# Tuning a minibinder against a phage ABA sandwich domain

The target is a phage ABA sandwich domain-containing protein from Paenibacillaceae, and the binder is an 89-residue minibinder. Every structure and outcome here is computed, not measured.

Target sequence: MLLYIDMQCLARLNQAGFIKPCQGGGPSPYDFYDYNGNEWSLGGQLTNESTVLAPQEVYKQGTRLPTITDLMNWLEIEGFVFSITYNGNGYRVIAQDESGKKYKGKGGTLPYALTSIIEKLLLNRKA

Starting design: DEAEIQRLLKEIGQRSQPIRREIKEVGKERPFSRELFKLYQAYRAFLLALTEVFLAKREGEPASVVLARIEVAQQALDEAARVLERVQQ

Computed backbone of the complex, before any changes:
Amino acid sequence: MLLYIDMQCLARLNQAGFIKPCQGGGPSPYDFYDYNGNEWSLGGQLTNESTVLAPQEVYKQGTRLPTITDLMNWLEIEGFVFSITYNGNGYRVIAQDESGKKYKGKGGTLPYALTSIIEKLLLNRKA
Amino acid sequence: DEAEIQRLLKEIGQRSQPIRREIKEVGKERPFSRELFKLYQAYRAFLLALTEVFLAKREGEPASVVLARIEVAQQALDEAARVLERVQQ
């Protein structure tokens, strides 16, 4: 199973202006989406009425959750050199821009740490 | 038996709703926590198991195959419920 960020992380990234890098291939039934405030797999979700939610509706109306690979690809495409360190209690991500300026994000899990650093980088661009 | 499949899917749907709501409440209480991360991982395992059920139905697999995958989804949902219980204690 790929490691996806959660809807809270996605909300923070969206507020900061995150645009997921383009990827090849169509939607996978194993992808997860934020659809109407709930996390759904594209391949199957039951409604409150116990009917199957149509994958086309989730795909068209929902937002695909990024993976940690999507977040690392964003850092690479945007021109950052980065490192990830785990110390037994948490993750730290150090990102460096072309001028040599360094930024730090941290979290108890890798998805949260990557979300933190990307949010900081995006907000810094807007300041 | 298609009737049994639909009964079990209805039961799974009914069981999953309060679990999903409680995971969202944990997210409000403990945002960005390891506990929340573990909950999402457990619930996602259930969602993937449920995806396998619907893929089997879509591919026209025999009812015995669909029922076996429903059992896997039920077990994954049971595990998600156990993880949720541990986090809430």

The binder meets the target with two helices and the loop between them. Helix 2 supplies most of the contacts, including a salt bridge from Arg44 to target Glu39 and a cluster of side chains around target Tyr30. Helix 1 runs past target Trp40 and Asn48, while the loop rests against target Tyr112.

Each mutant is made from the best design so far, and its replacements carry forward only if predicted binding improves.

## Glutamate 52 to isoleucine

Binder Glu52, on helix 2, lies against target Tyr30 and hydrogen bonds to it. With isoleucine in place, the target is predicted to be engaged far worse than by the starting design. No reliable pose emerges. Isoleucine's side chain cannot hydrogen bond, which suggests that the polar link matters.

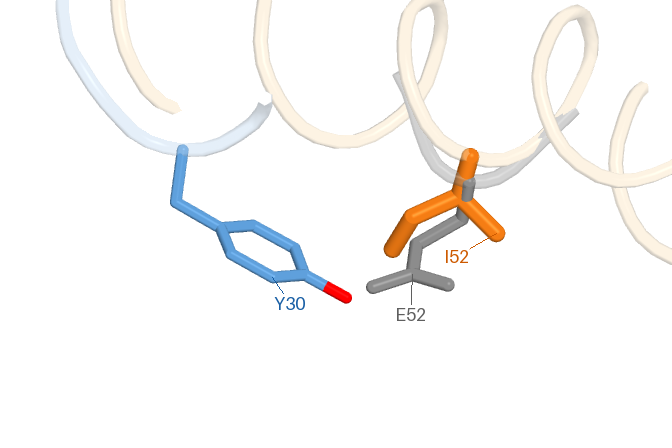
Glutamate 52 to isoleucine beside target Tyr30, with the old side chain gray, the new one orange and the target blue. Each close-up shows one of several predicted models, with close polar atoms joined by dashes; only those that persist from model to model count as bonds in the text.

## Lysine 10 to methionine, leucine 36 to threonine, tyrosine 40 to phenylalanine

Lys10 on helix 1 contacts target Ser50. On helix 2, Leu36 grazes the target and Tyr40 meets target Asp6 and Glu39. Predicted affinity drops sharply, and the binder cannot be placed with confidence. Removing a hydroxyl near two acids may contribute, but the replacements cannot be separated.

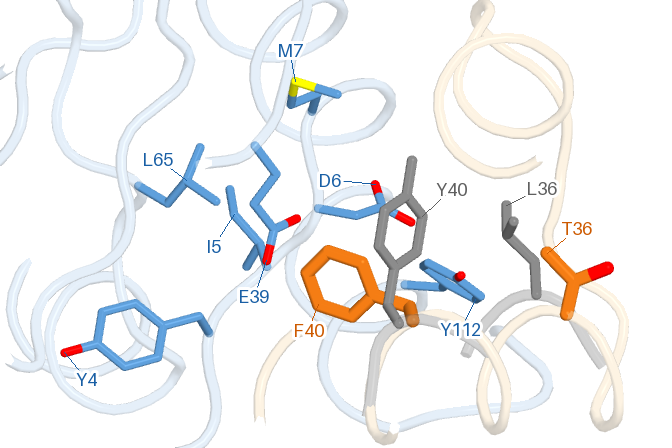
Tyrosine 40 to phenylalanine and leucine 36 to threonine, overlaid on the earlier pose near target Asp6, Glu39 and Tyr112.

## Phenylalanine 32 to lysine, threonine 51 to glutamine

The binder's loop residue Phe32 touches target Gln8, Cys9, Arg12 and Tyr112, while Thr51 on helix 2 hydrogen bonds to target Ser41. According to the structural model, this pair greatly decreases binding. The pose is uncertain; lysine might repel target Arg12, or glutamine might be too long for threonine's niche.

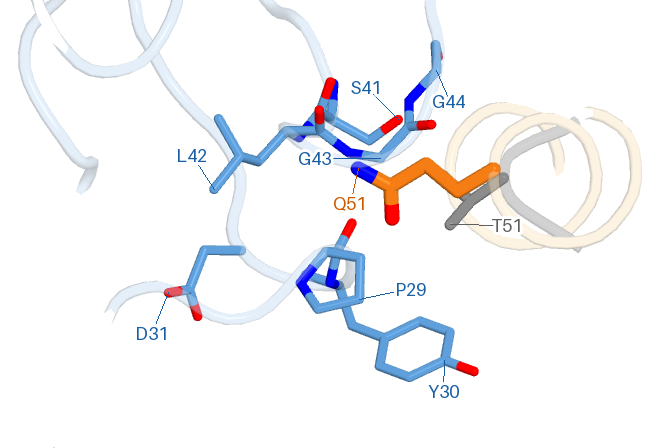
Threonine 51 to glutamine, overlaid on the earlier pose near target Pro29, Tyr30 and Ser41.

## Phenylalanine 32 to glutamine, glutamate 52 to leucine

This mutant alters the binder's ring against target Tyr112 and its acid beside target Tyr30. The prediction is that it may render the binder far less potent, with no dependable pose. Like isoleucine, leucine cannot hydrogen bond to that Tyr30, though losing the ring may also hurt.

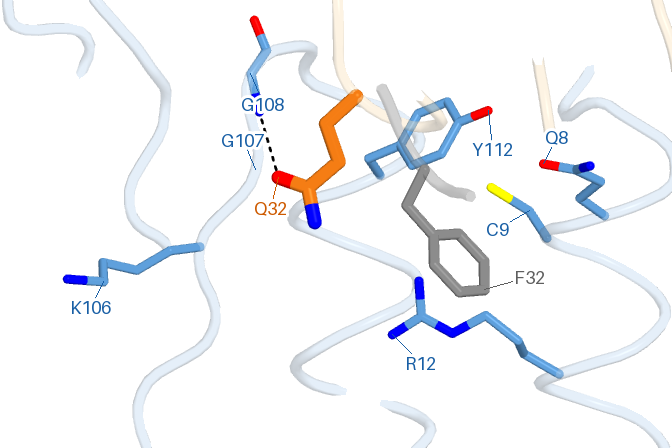
Phenylalanine 32 to glutamine near target Gln8, Cys9, Arg12 and Tyr112.

## Lysine 28 to asparagine, glutamine 41 to tyrosine

Lys28 on helix 1 only brushes target Gln8, as Gln41 on helix 2 does target Met1. What happens to predicted binding is that it goes down. The model settles on no clear pose, and such faint original contacts do not explain the loss.

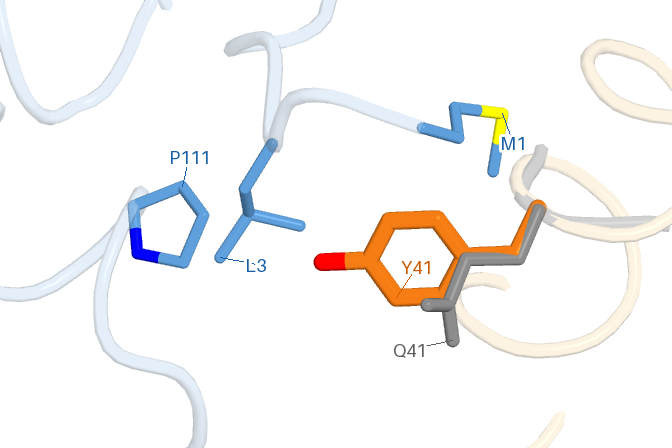
Glutamine 41 to tyrosine, overlaid on the earlier pose near target Met1, Leu3 and Pro111.

## Tyrosine 43 to phenylalanine

Tyr43 on helix 2 just reaches target Glu39. With phenylalanine in place, modelled engagement is better, and this becomes the best design so far. Phe43 has no consistent target contact, but binder Arg20 gains a hydrogen bond to the backbone of target Glu39, while binder Tyr40 loses touch with that residue. The benefit is probably indirect.

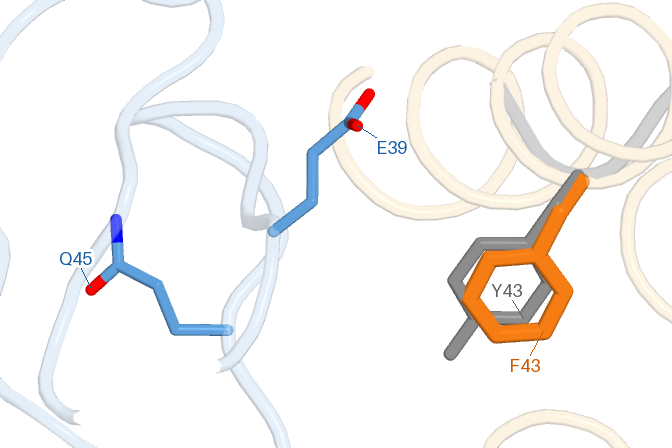
Tyrosine 43 to phenylalanine near target Glu39 and Gln45.

## Serine 33 to threonine

Ser33, in the binder's loop, lightly touches target Tyr112. Computed affinity comes out lower with threonine. Yet the backbones of binder Thr33 and Phe32 gain hydrogen bonds to target Tyr112 and Gln8, respectively, so the contacts leave the decline unexplained.

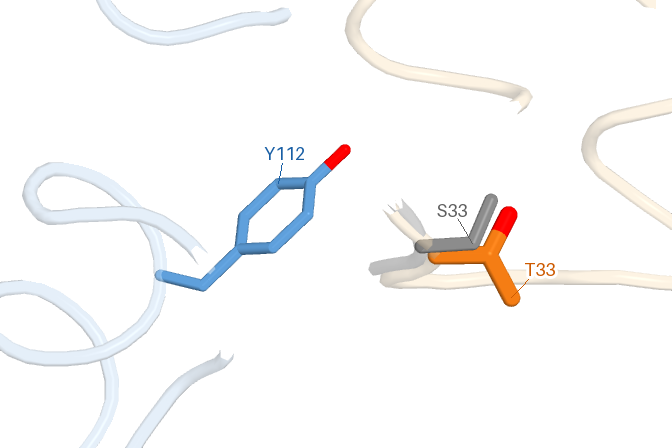
Serine 33 to threonine beside target Tyr112.

## Glycine 13 to alanine, glutamine 17 to histidine, glycine 27 to alanine

Along helix 1, Gly13 skims target Leu46 and Thr47, Gln17 rests on target Asn48, and Gly27's backbone bonds to target Gln8. According to the model, the trio increases binding, so all three stay.

Ala13 now sits against target Leu46 and Ser50, His17 touches target Thr47 and hydrogen bonds to Asn48, and Ala27 keeps the backbone bond. A closer fit may help, as may alanine's greater preference for helices.

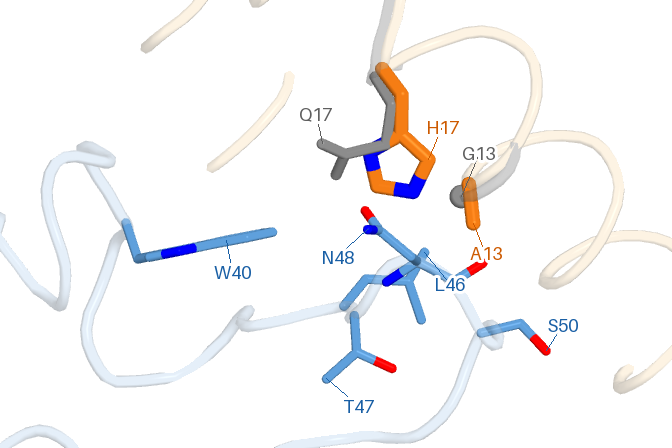
Glutamine 17 to histidine and glycine 13 to alanine near target Leu46, Thr47, Asn48 and Ser50.

## Histidine 17, leucine 48 and glutamate 52, each to aspartate

Binder His17 bonds to target Asn48, and binder Glu52 to target Tyr30. Leu48 on helix 2 nestles among target Met1, Tyr30 and Phe32. These replacements may leave the binder far less potent, the model suggests. No trustworthy pose remains, and putting a charge into leucine's hydrophobic patch is one plausible cause.

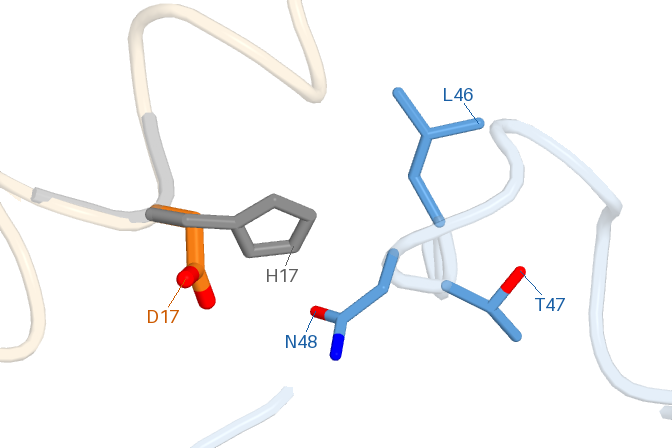
Histidine 17 to aspartate, overlaid on the earlier pose near target Leu46, Thr47 and Asn48.

## Arginine 21 to glutamate, phenylalanine 32 to aspartate, leucine 47 to asparagine

Arg21 on helix 1 has no lasting target contact, and binder Phe32 lies by target Arg12 and Tyr112. Leu47 on helix 2 covers target Phe32 and Trp40, its backbone bonding to Ser41. Predicted binding goes up, and the set carries forward.

Asp32 hydrogen bonds to target Gly108 and Thr109, Asn47 adds bonds to target Ser41 and Gly44, and Glu21 grazes target Asn38. Binder Arg34 and Phe37 lose contacts, but well-matched polar groups appear to outweigh that. No single replacement can take the credit.

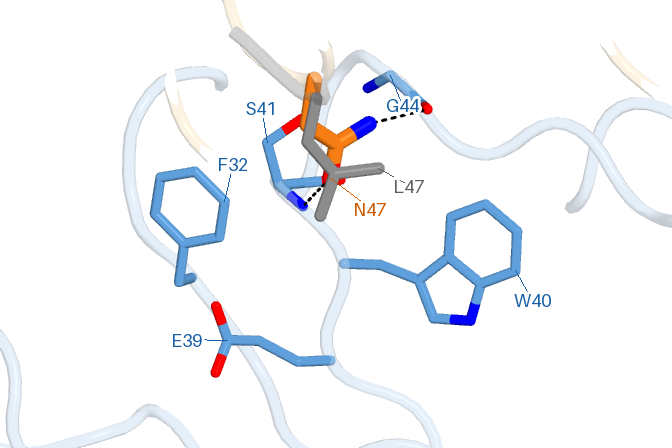
Leucine 47 to asparagine among target Phe32, Trp40, Ser41 and Gly44.

## Leucine 48 to phenylalanine

Binder Leu48 touches target Met1, Tyr30 and Phe32. With phenylalanine there, predicted engagement is worse than for the best design so far. The ring keeps the same partners, but binder Gln41 loses target Met1, hinting that extra bulk disturbs the patch.

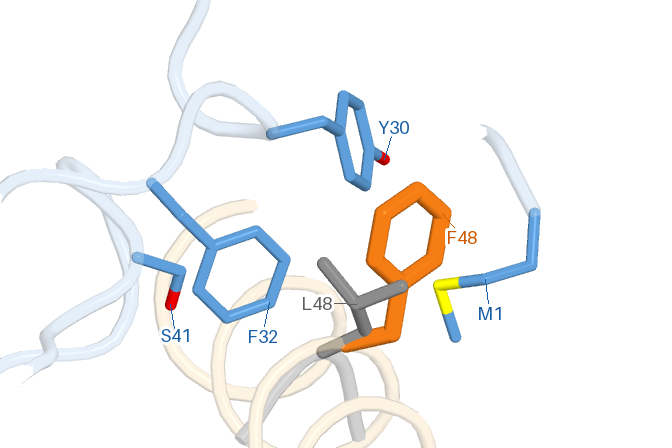
Leucine 48 to phenylalanine among target Met1, Tyr30 and Phe32.

## Glutamine 41 to isoleucine, arginine 44 to lysine

Binder Gln41 leans on target Met1. Binder Arg44 pairs with target Glu39 and bonds to the backbone of Tyr4 and Ile5. Expected affinity falls steeply. Ile41 still meets target Met1, but Lys44 trades those polar links for a bond to the backbone of target Leu2. Lysine probably cannot span the partners that arginine's forked tip reaches.

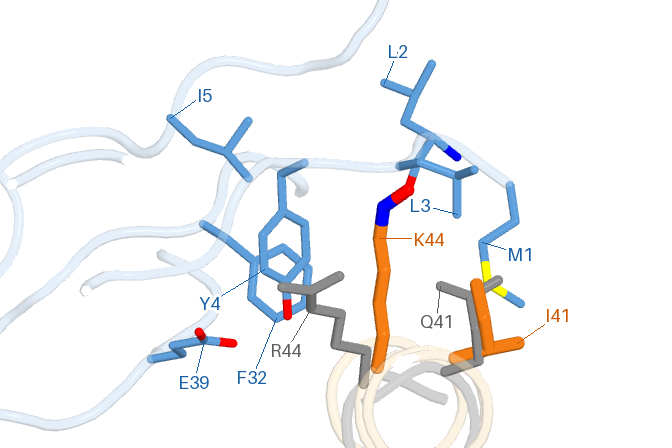
Arginine 44 to lysine and glutamine 41 to isoleucine near target Met1, Leu2, Tyr4, Ile5 and Glu39.

## Lysine 10 to arginine, serine 33 to alanine

Binder Lys10 rests on target Ser50, and binder Ser33 now skims target Thr109. The structural model has this pair greatly decreasing binding. Arg10 keeps its partner, while Ala33 settles on target Tyr112 and binder Asp32 loses target Gly107 and Gly108. A shifted loop may be responsible.

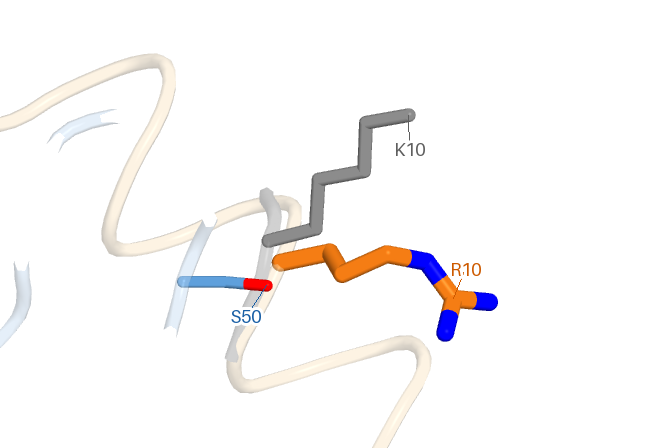
Lysine 10 to arginine beside target Ser50.

## Glutamate 52 to aspartate, phenylalanine 54 to tyrosine, leucine 55 to phenylalanine

On helix 2, Glu52 and Leu55 contact target Tyr30, while Phe54 covers target Gly44, Leu46 and Val52. The mutant may be a less potent binder, going by the prediction. Asp52 keeps the hydrogen bond but not the packing, Tyr54 moves to target Gly43 and Pro55, and Phe55 retains leucine's partners. Lost hydrophobic contact could explain the result, along with bonds lost by binder Asp32 and Asn47.

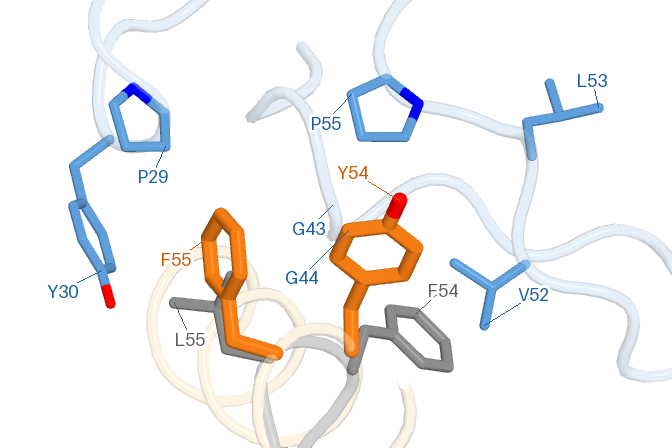
Phenylalanine 54 to tyrosine and leucine 55 to phenylalanine near target Pro29, Tyr30, Gly43, Val52 and Pro55.

## Arginine 44 to alanine

Binder Arg44 links target Glu39 with the backbone of Tyr4 and Ile5. With alanine, computed binding goes down a long way. Ala44 touches only target Phe32, and binder Asn47 loses part of its hold on target Ser41. Despite gains elsewhere, this lone replacement points to arginine's network as an anchor.

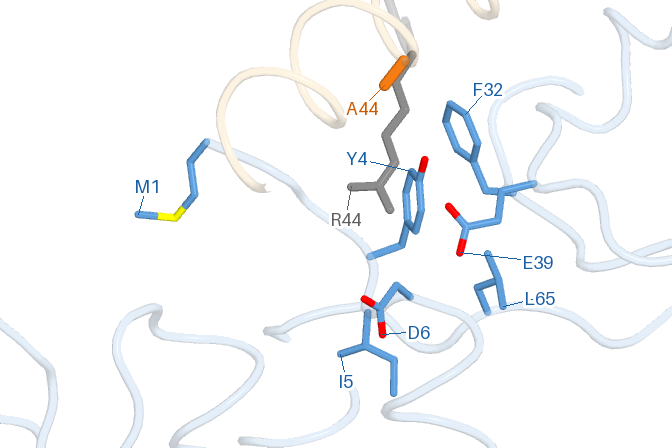
Arginine 44 to alanine near target Tyr4, Ile5, Phe32 and Glu39.

## Asparagine 47 to valine, leucine 48 to isoleucine

Binder Asn47 bonds to target Ser41 and Gly44, and binder Leu48 fills the patch by target Met1. With both replaced, the target is predicted to be engaged less well. Val47 makes no hydrogen bonds to the target, and Ile48 no longer reaches its Met1. Either loss could matter.

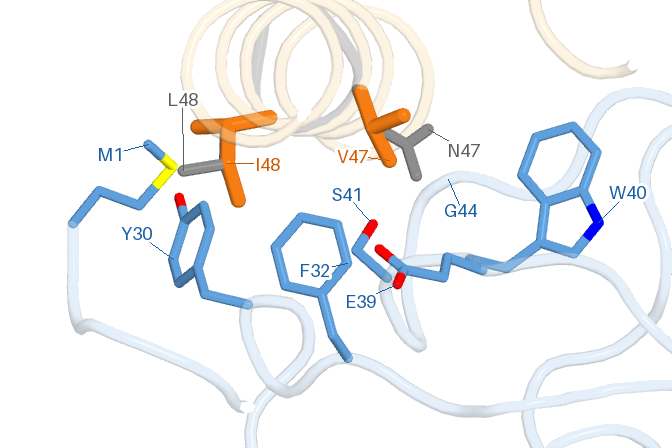
Asparagine 47 to valine and leucine 48 to isoleucine near target Met1, Phe32, Ser41 and Gly44.

## Arginine 20 to asparagine, tyrosine 40 to arginine

Arg20 on helix 1 contacts target Asn38, Trp40 and the backbone of Glu39, while binder Tyr40 lies on target Asp6. Predicted affinity rises, and both replacements are kept. Arg40 forms salt bridges with target Asp6 and Glu39, Asn20 hydrogen bonds to target Asn38, and binder Phe43 now meets target Trp40. Matching the acidic patch is a likely benefit, though it is not tested alone.

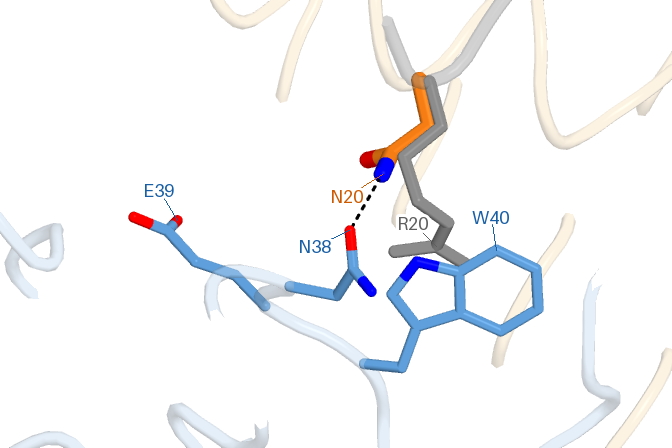
Arginine 20 to asparagine near target Asn38, Glu39 and Trp40.

## Proline 18 to alanine, serine 33 to threonine

Pro18 on helix 1 makes no regular target contact, and binder Ser33 brushes target Thr109. According to the model, the pair increases binding, so both are retained. Their own contacts stay the same, but the backbone of binder Pro31 bonds to target Tyr112, and binder Asn47 regains a bond to target Ser41.

Removing proline may steady the helix. Threonine alone lowered predicted binding earlier, but in a different loop sequence, so its role here remains open.

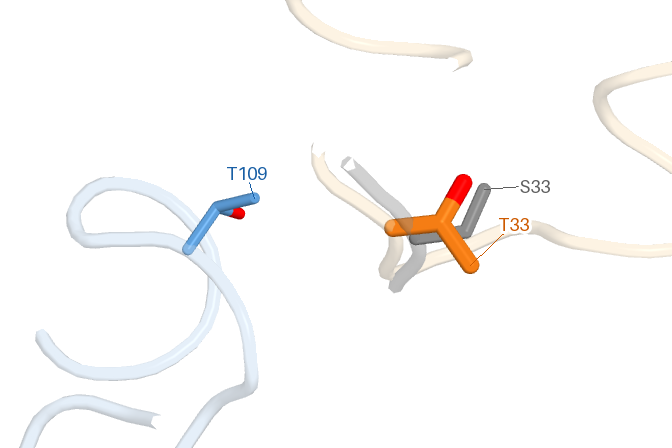
Serine 33 to threonine beside target Thr109.

## Asparagine 47 to aspartate, glutamate 52 to arginine

Binder Asn47 bonds to target Ser41 and Gly44, and binder Glu52 to target Tyr30. As modelled, this pair may make the binder far less potent, and no convincing pose is found. Aspartate lacks asparagine's hydrogen bond donor and arginine reverses glutamate's charge, so either site could be disrupted.

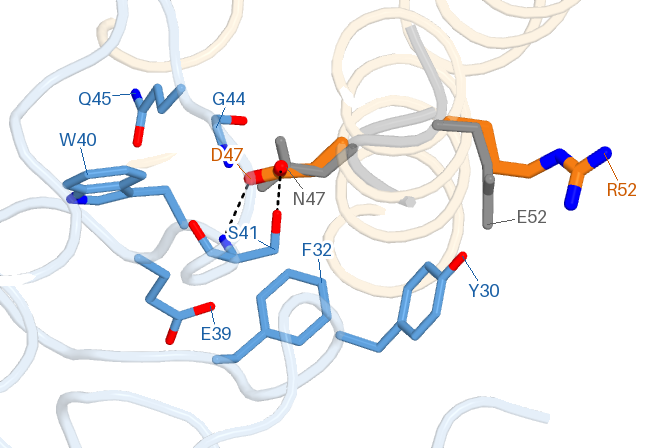
Asparagine 47 to aspartate and glutamate 52 to arginine near target Tyr30, Ser41 and Gly44.

## The final design

The overall best is the mutant that added Ala18 and Thr33. It also carries Ala13, His17, Asn20, Glu21, Ala27, Asp32, Arg40, Phe43 and Asn47. It is predicted to bind far better than the start, with a confidently modelled interface.

Final sequence: DEAEIQRLLKEIAQRSHAINEEIKEVAKERPDTRELFKLRQAFRAFNLALTEVFLAKREGEPASVVLARIEVAQQALDEAARVLERVQQ

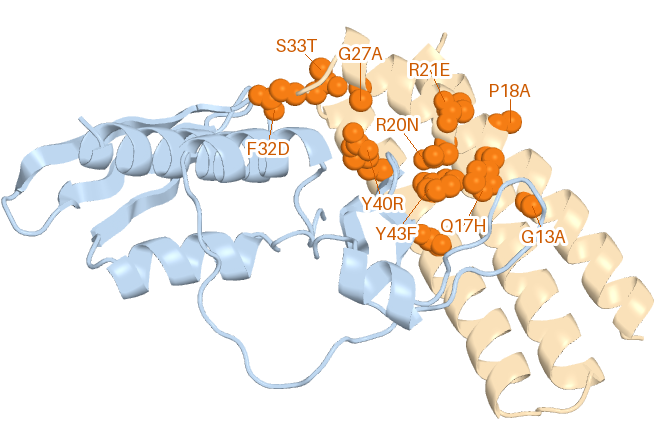
The final complex, with the target pale blue, the binder pale orange and side chains that differ from the start as orange spheres.

## What this target wants

The predictions favor a helix 2 with well-placed polar groups. The clearest evidence is for Arg44, facing target Glu39 and the backbone of Tyr4 and Ile5, and for Glu52, facing target Tyr30. Combined replacements also support arginine at binder position 40 for the acidic patch, and asparagine at 47 for target Ser41 and Gly44.

Around these, the favored binder keeps Leu48, Thr51 and Leu55 against target Tyr30, and Phe54 against target Leu46. Its loop offers Asp32 to target Gly108 and Thr109. Helix 1 carries hydrogen bonding side chains at 17 and 20, and alanines at 13, 18 and 27, though all arrived in groups.

The predictions argue against shortening binder Arg44, putting a hydrophobic residue at 52 or enlarging Leu48. Mutants with aspartate at binder position 47 or 48 also fare badly. Loop position 33 needs judging in context, since extra hydrogen bonds there do not guarantee better predicted binding.